# Shaping a minibinder against a pyridoxamine 5'-phosphate oxidase domain

The target is a pyridoxamine 5'-phosphate oxidase N-terminal domain-containing protein from Actinomycetes, and the sequence here may cover just one of its domains. The site spans strands, loops and parts of helices, with a mix of hydrophobic, polar and charged residues.

Target sequence: MKDWNDAARLFSTTAVAHLATLQPDGAPQVVPLWIDRHGDDALVLFSGAGSRKDRNITRDARVALSITAPDDPYVMAAVRGTVVERVEGEAGMALIDGLSQKYAGKPYGVREGLVAFIIRPTSWWSHDYGDAG

The binder is a 77-residue helical minibinder that ends in a loop, here called the tail.

Starting design: SKRKLTPQEKYSRFLRRLAAVAKEMSGVTEEISKVFEKYLSRAEKAKTDDEFDRAADDFLFDSWPIARKAGVNLLVF

Co-folded model of the target and the binder:
Amino acid sequence: MKDWNDAARLFSTTAVAHLATLQPDGAPQVVPLWIDRHGDDALVLFSGAGSRKDRNITRDARVALSITAPDDPYVMAAVRGTVVERVEGEAGMALIDGLSQKYAGKPYGVREGLVAFIIRPTSWWSHDYGDAG
Amino acid sequence: SKRKLTPQEKYSRFLRRLAAVAKEMSGVTEEISKVFEKYLSRAEKAKTDDEFDRAADDFLFDSWPIARKAGVNLLVF
Repeated sequence: MKDWNDAARLFSTTAVAHLATLQPDGAPQVVPLWIDRHGDDALVLFSGAGSRKDRNITRDARVALSITAPDDPYVMAAVRGTVVERVEGEAGMALIDGLSQKYAGKPYGVREGLVAFIIRPTSWWSHDYGDAG
Repeated sequence: SKRKLTPQEKYSRFLRRLAAVAKEMSGVTEEISKVFEKYLSRAEKAKTDDEFDRAADDFLFDSWPIARKAGVNLLVF
């Protein structure tokens, strides 16, 4: 079984992730975004409330993610998962500020109208050639 | 009398707030405001989700180089 900690490593870095969601007709939508680990076994990301990704996730919680290291496209992780929580209000804003602190070194500038999503991974794989394993 | 915002209306409000944050950063005030007003006009006239989504996509497309120049992160859509 592949170790989640190996796949999750890139998501704790400042690499940009790409999120796939399902549109009403089943077609994919893919967008770049900020992401982070959440606890031992989840991921967190956020969006403007009512965005296409928010509407897609609300209708169908299945998602997928891809991430590569900025300086080596062969260092990567791919994740399939399900959104298990949609977090609004002060709790959501705290998660978003944590992401903004990681990527930008400061709290996020928009203070309302946002939602955070907690994703439970269901399958994953990754490669990191720098470790020479 | 009490109205509930549709998801699309919530998104328009988010985009207005995002544009306001970009306005506070020098050099982008008129550019981002112009792009947002074009979006708002189209979004208010949209009769279908597809028309709304096209307007929102065009806002993000038009605002992307402006945000990059100003250092405003749009990686939330």

Structures and outcomes alike come from computation, and nothing here has been measured. Each mutant is made from, and compared with, the current lead, the best design up to that point.

## Helices 1 and 3 around target Arg52 and Arg55

Q: What does F52Q do in binder helix 3?

A: Predicted affinity falls. Binder Phe52 only grazes target Arg55, and the mutant cannot be placed reliably on the target. So faint a contact explains little, though the ring may support the binder's own fold.

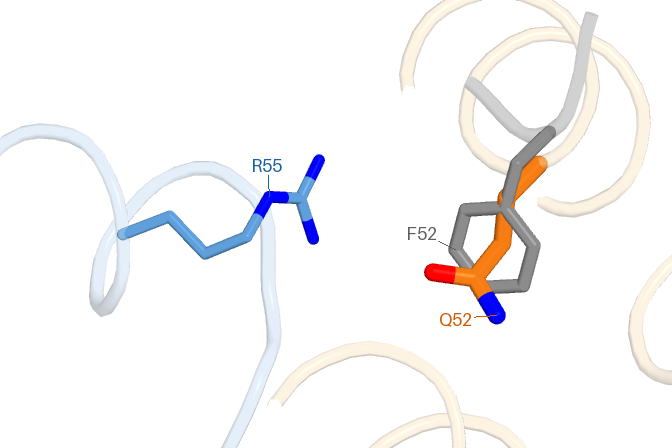
F52Q near target Arg55, with the old side chain gray, the new one orange and the target's residues blue. Only one of the repeated predictions is pictured each time, with dashes for its possible hydrogen bonds; the text counts only contacts that most of the models share.

Q: How does the neighbouring swap, D53W, fare?

A: It comes out behind in the prediction. Binder Asp53 forms salt bridges with target Arg52 and Arg55, and also meets Arg52 through packing and a backbone hydrogen bond. Tryptophan is bulky and uncharged, which probably explains why the model finds no convincing complex.

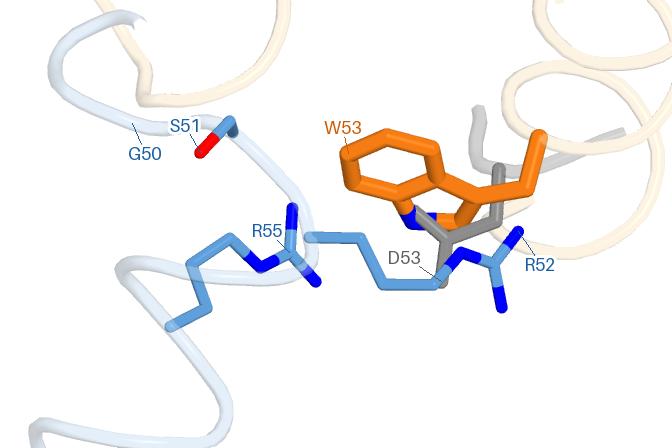
D53W beside target Gly50, Ser51, Arg52 and Arg55.

Q: What follows from Y11E in helix 1?

A: The modelled interface deteriorates. Binder Tyr11 lies against target Gly50 and Ser51, and its backbone hydrogen-bonds to that of Ala49. The mutant's placement is uncertain. A flat ring plausibly covers this loop of small residues better than a carboxylate that prefers water.

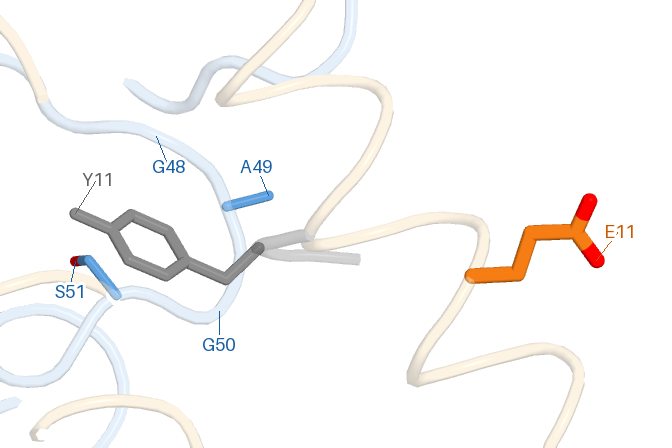
Y11E, laid onto the earlier design's pose, with target Gly48, Ala49, Gly50 and Ser51.

Q: What happens when F52M is paired with the tail swap L75R?

A: The pair comes out behind in the prediction. Binder Phe52 brushes target Arg55, and binder Leu75 brushes target Pro32 and Leu33. A lost ring or a charge beside hydrophobic residues could be responsible, but the swaps come together and leave no dependable complex to inspect.

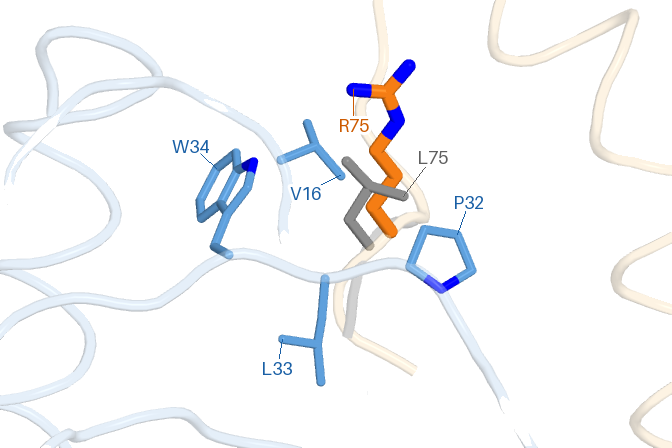
L75R near target Val16, Pro32, Leu33 and Trp34.

Q: What is the effect of P7L, early in helix 1?

A: Predicted affinity falls. Binder Pro7 rests against target Arg55, whereas the leucine mutant settles into no clear binding position. The contacts do not reveal why.

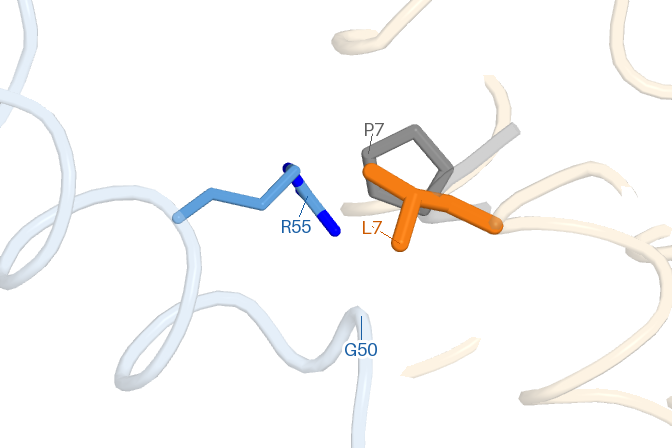
P7L with target Gly50 and Arg55.

Q: One residue along, what does Q8M change?

A: The prediction stays about level. Binder Gln8 and its methionine replacement both just skim target Arg55, suggesting that the amide contributes little.

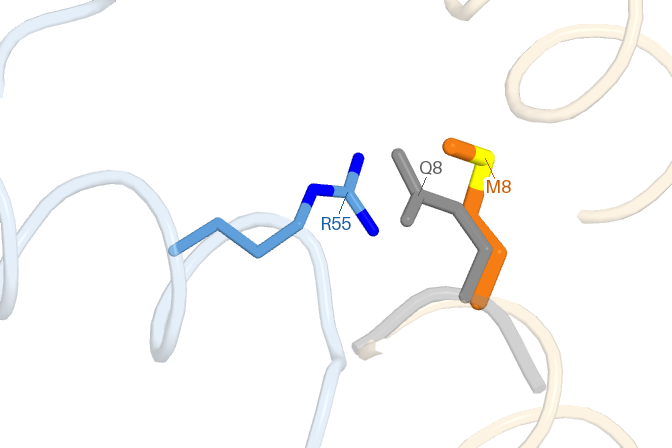
Q8M beside target Arg55.

Q: How does P7M compare with the current lead?

A: Predicted affinity holds roughly steady. Binder Met7 keeps proline's packing against target Arg55 and reaches Gly50. Backbone hydrogen bonds also appear from binder Asn73 to target Tyr108 and from binder Phe77 to target Ser47, without a clear benefit. Unbranched methionine may fit where branched leucine does not.

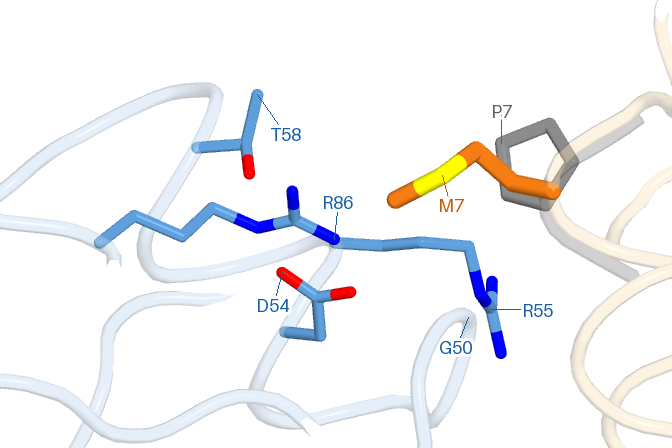
P7M among target Gly50, Asp54, Arg55, Thr58 and Arg86.

## The tail and the helical core

Q: What does F77Y do at the tip of the tail?

A: The modelled interface is about as good as before. Binder Phe77 has a backbone hydrogen bond to target Lys53, while tyrosine makes only glancing contact with Val31, Pro32, Lys53 and Tyr108. A new backbone hydrogen bond from binder Asn73 to target Tyr108 may offset the loss.

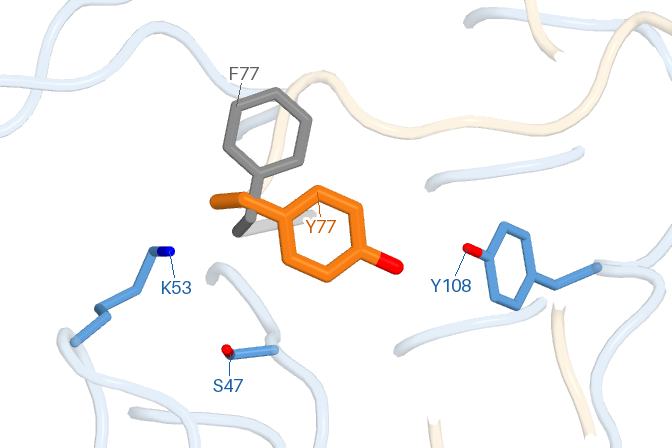
F77Y with target Ser47, Lys53 and Tyr108.

Q: Back in helix 1, how does Q8D fare?

A: It comes out behind in the prediction, so the starting design is still the current lead. Binder Gln8 lightly touches target Arg55, and although aspartate could in principle pair with arginine, no trustworthy complex emerges. Since methionine is tolerated, aspartate's short reach or its charge may be the problem.

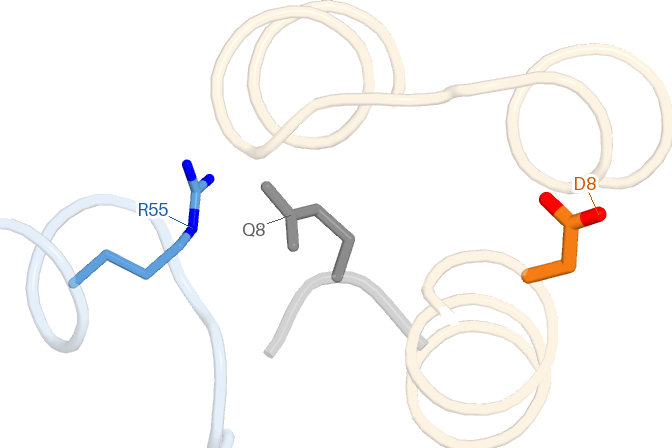
Q8D, laid onto the earlier design's pose, near target Arg55.

Q: What do Y39F in helix 2 and L75F in the tail do together?

A: Predicted affinity rises sharply, and both swaps enter the current lead. Binder position 39 has no consistent target contact with either ring. Binder Leu75 grazes target Pro32 and Leu33, while Phe75 holds no lasting contact in this model.

Elsewhere, binder Leu74 gains packing and a backbone hydrogen bond with target Tyr108, and binder Asp53 loses its backbone hydrogen bond to target Arg52. The tail may be seated better, but neither swap can take the credit alone.

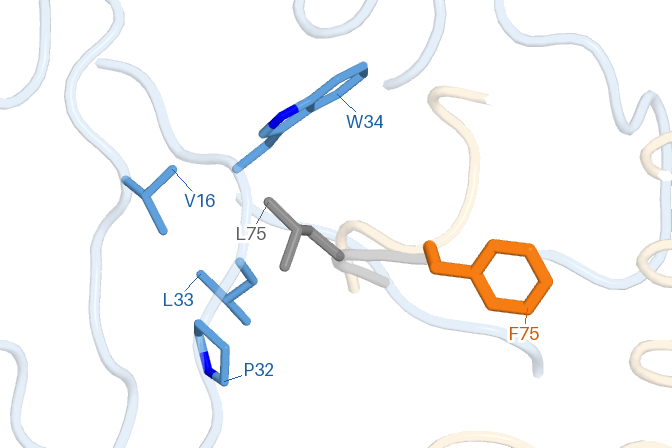
L75F near target Val16, Pro32, Leu33 and Trp34.

Q: What comes of combining V21L in helix 1 with D53R in helix 3?

A: The modelled interface deteriorates badly. In the current lead, binder Val21 sits against target Gly109 and Val110, and binder Asp53 pairs with target Arg52 and Arg55. The mutant has no reliable placement. Repulsion between arginines is a likely cause, and D53W also suggests that the acid matters, but crowding by the larger leucine cannot be excluded.

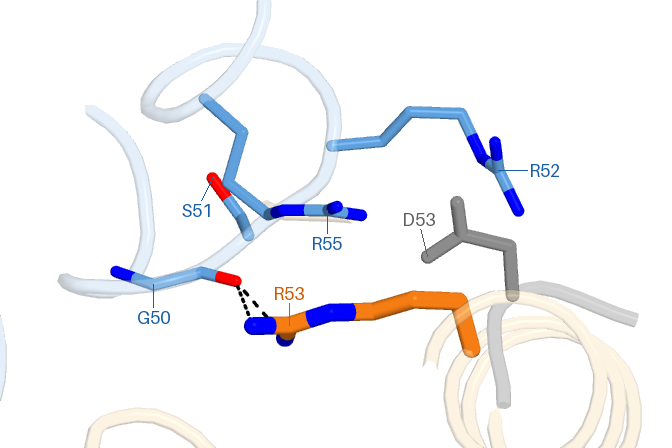
D53R facing target Gly50, Ser51, Arg52 and Arg55.

## Along the target loop from Lys106 to Gly113

Q: What does M25E do further along helix 1?

A: This mutant comes out far ahead in the prediction and becomes the current lead. Binder Met25 hardly reaches target Lys106, but Glu25 forms a salt bridge with it. A side chain of similar length now offers a complementary charge, which probably accounts for the gain.

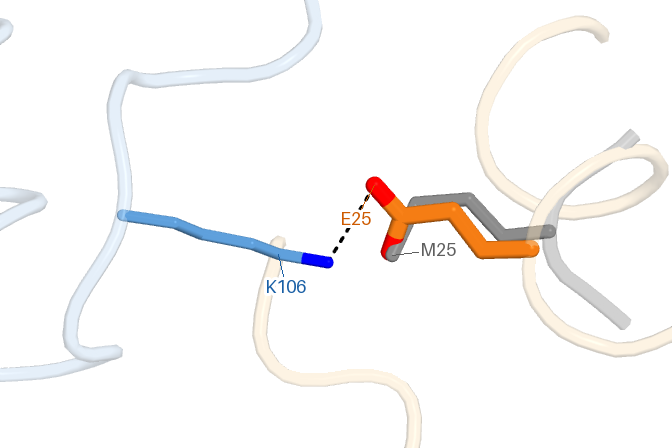
M25E beside target Lys106.

Q: How does the tail respond to L74R?

A: Predicted affinity barely moves, and the swap is not kept. Binder Arg74 retains leucine's backbone hydrogen bond to target Tyr108 but shifts its packing from Tyr108 to Lys106, bringing like charges close. The salt bridge from binder Asp53 to target Arg52, seen in earlier designs, shows up again. These changes may roughly cancel.

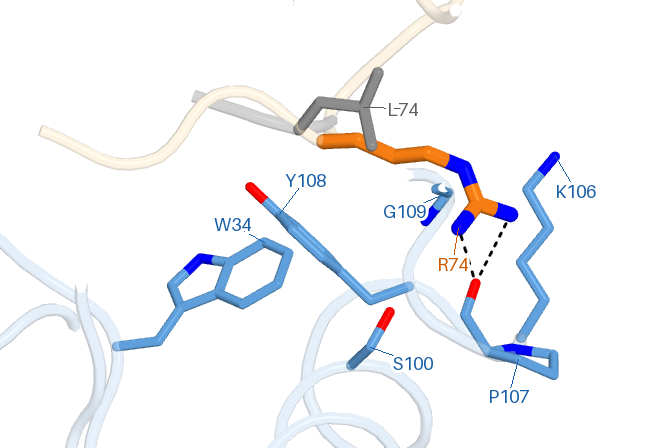
L74R with target Trp34, Lys106, Tyr108 and nearby residues.

Q: What is the effect of F14I in the middle of helix 1?

A: Predicted affinity falls steeply. Binder Phe14 nestles against target Gly48, Val110 and Leu114. Isoleucine keeps Gly48 but trades the hydrophobic partners for Ala49 and Gly113.

The losses spread through the binder: Tyr11 loses its backbone hydrogen bond with target Ala49, Arg17 its packing against target Val110, and Phe77 its packing against target Pro32. The ring appears to anchor the helix in a way that shorter, branched isoleucine cannot.

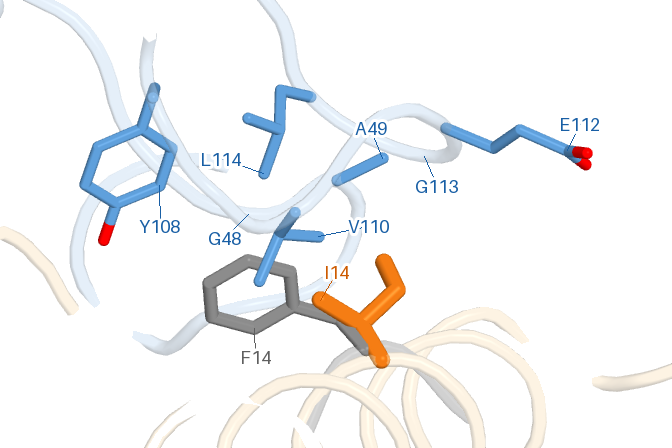
F14I amid target residues including Gly48, Ala49, Val110, Gly113 and Leu114.

Q: What does L74H change in the tail?

A: The prediction is close to a tie, so leucine stays. Binder His74 preserves the packing and backbone hydrogen bond with target Tyr108, and it also touches Gly109 and hydrogen-bonds to its backbone. Binder Asp53 again picks up its salt bridge to target Arg52. Leucine, arginine and histidine all share the bond to Tyr108, which may matter more than the side chain.

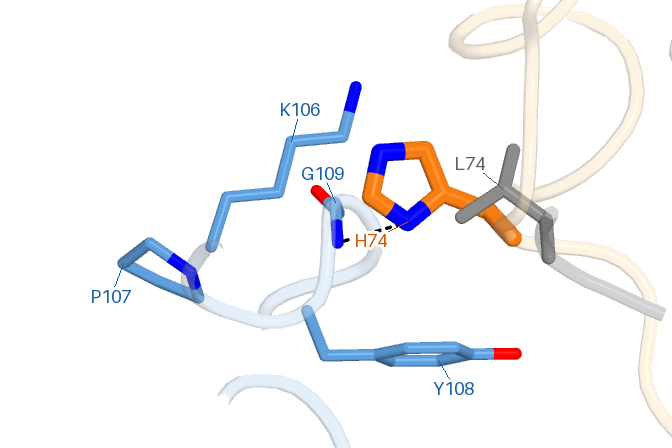
L74H along target Lys106, Pro107, Tyr108 and Gly109.

## Helix 3 opposite target Arg52

Q: What happens when D57E lengthens an acidic side chain?

A: The modelled interface improves, and the swap joins the current lead. Binder Glu57 keeps aspartate's salt bridge with target Arg52, while binder Asp50 and Asp53 gain bridges to the same arginine. In the tail, Phe75 gains packing against target Leu33, and Phe77 loses it against target Val31. The extra methylene may let the acids gather more comfortably around the arginine.

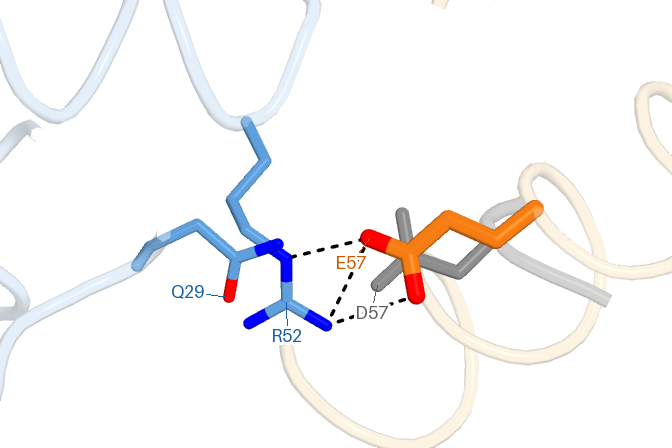
D57E with target Gln29 and Arg52.

## The whole interface

The best design overall carries M25E, Y39F, D57E and L75F. It comes out far ahead of the start in the prediction, and its interface is modelled with confidence.

Final design: SKRKLTPQEKYSRFLRRLAAVAKEESGVTEEISKVFEKFLSRAEKAKTDDEFDRAAEDFLFDSWPIARKAGVNLFVF

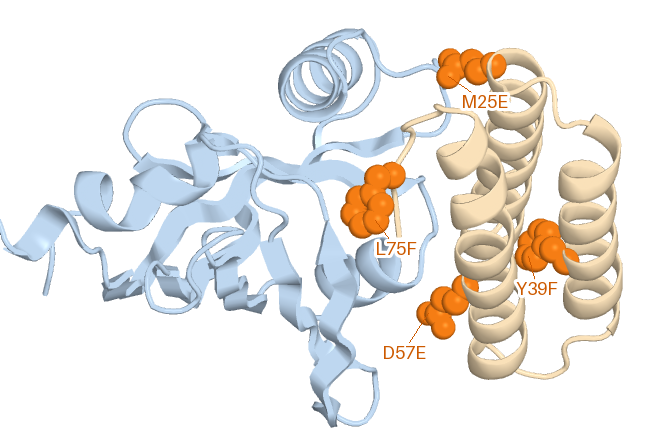
The whole final complex, with the target pale blue, the binder pale orange and side chains that differ from the start as orange spheres.

On binder helix 1, the predictions favor aromatic rings at positions 11 and 14. Tyr11 covers the target from Gly48 to Ser51, and Phe14 meets target Gly48, Val110 and Leu114. Binder Arg17, Leu18 and Val21 surround target Val110, with Arg17 also bridging to target Glu112, though none is tested alone.

The predictions also favor acids opposite particular basic residues: binder Glu25 for target Lys106, and binder Asp50, Asp53 and Glu57 for target Arg52, with Asp53 reaching Arg55 too.

In the favored tail, binder position 74 keeps a backbone hydrogen bond to target Tyr108 and accepts varied side chains. Hydrophobic binder residues Phe75, Val76 and Phe77 together cover target Pro32, Leu33, Trp34 and Phe46. The benefit of L75F is seen only alongside Y39F.

The predictions argue against giving up the rings at binder positions 11, 14 and 52, or replacing Asp53 with a bulky or, probably, a positive residue. Leucine at binder position 7 and aspartate at 8 are also disfavored, while methionine at either is tolerated without a predicted gain.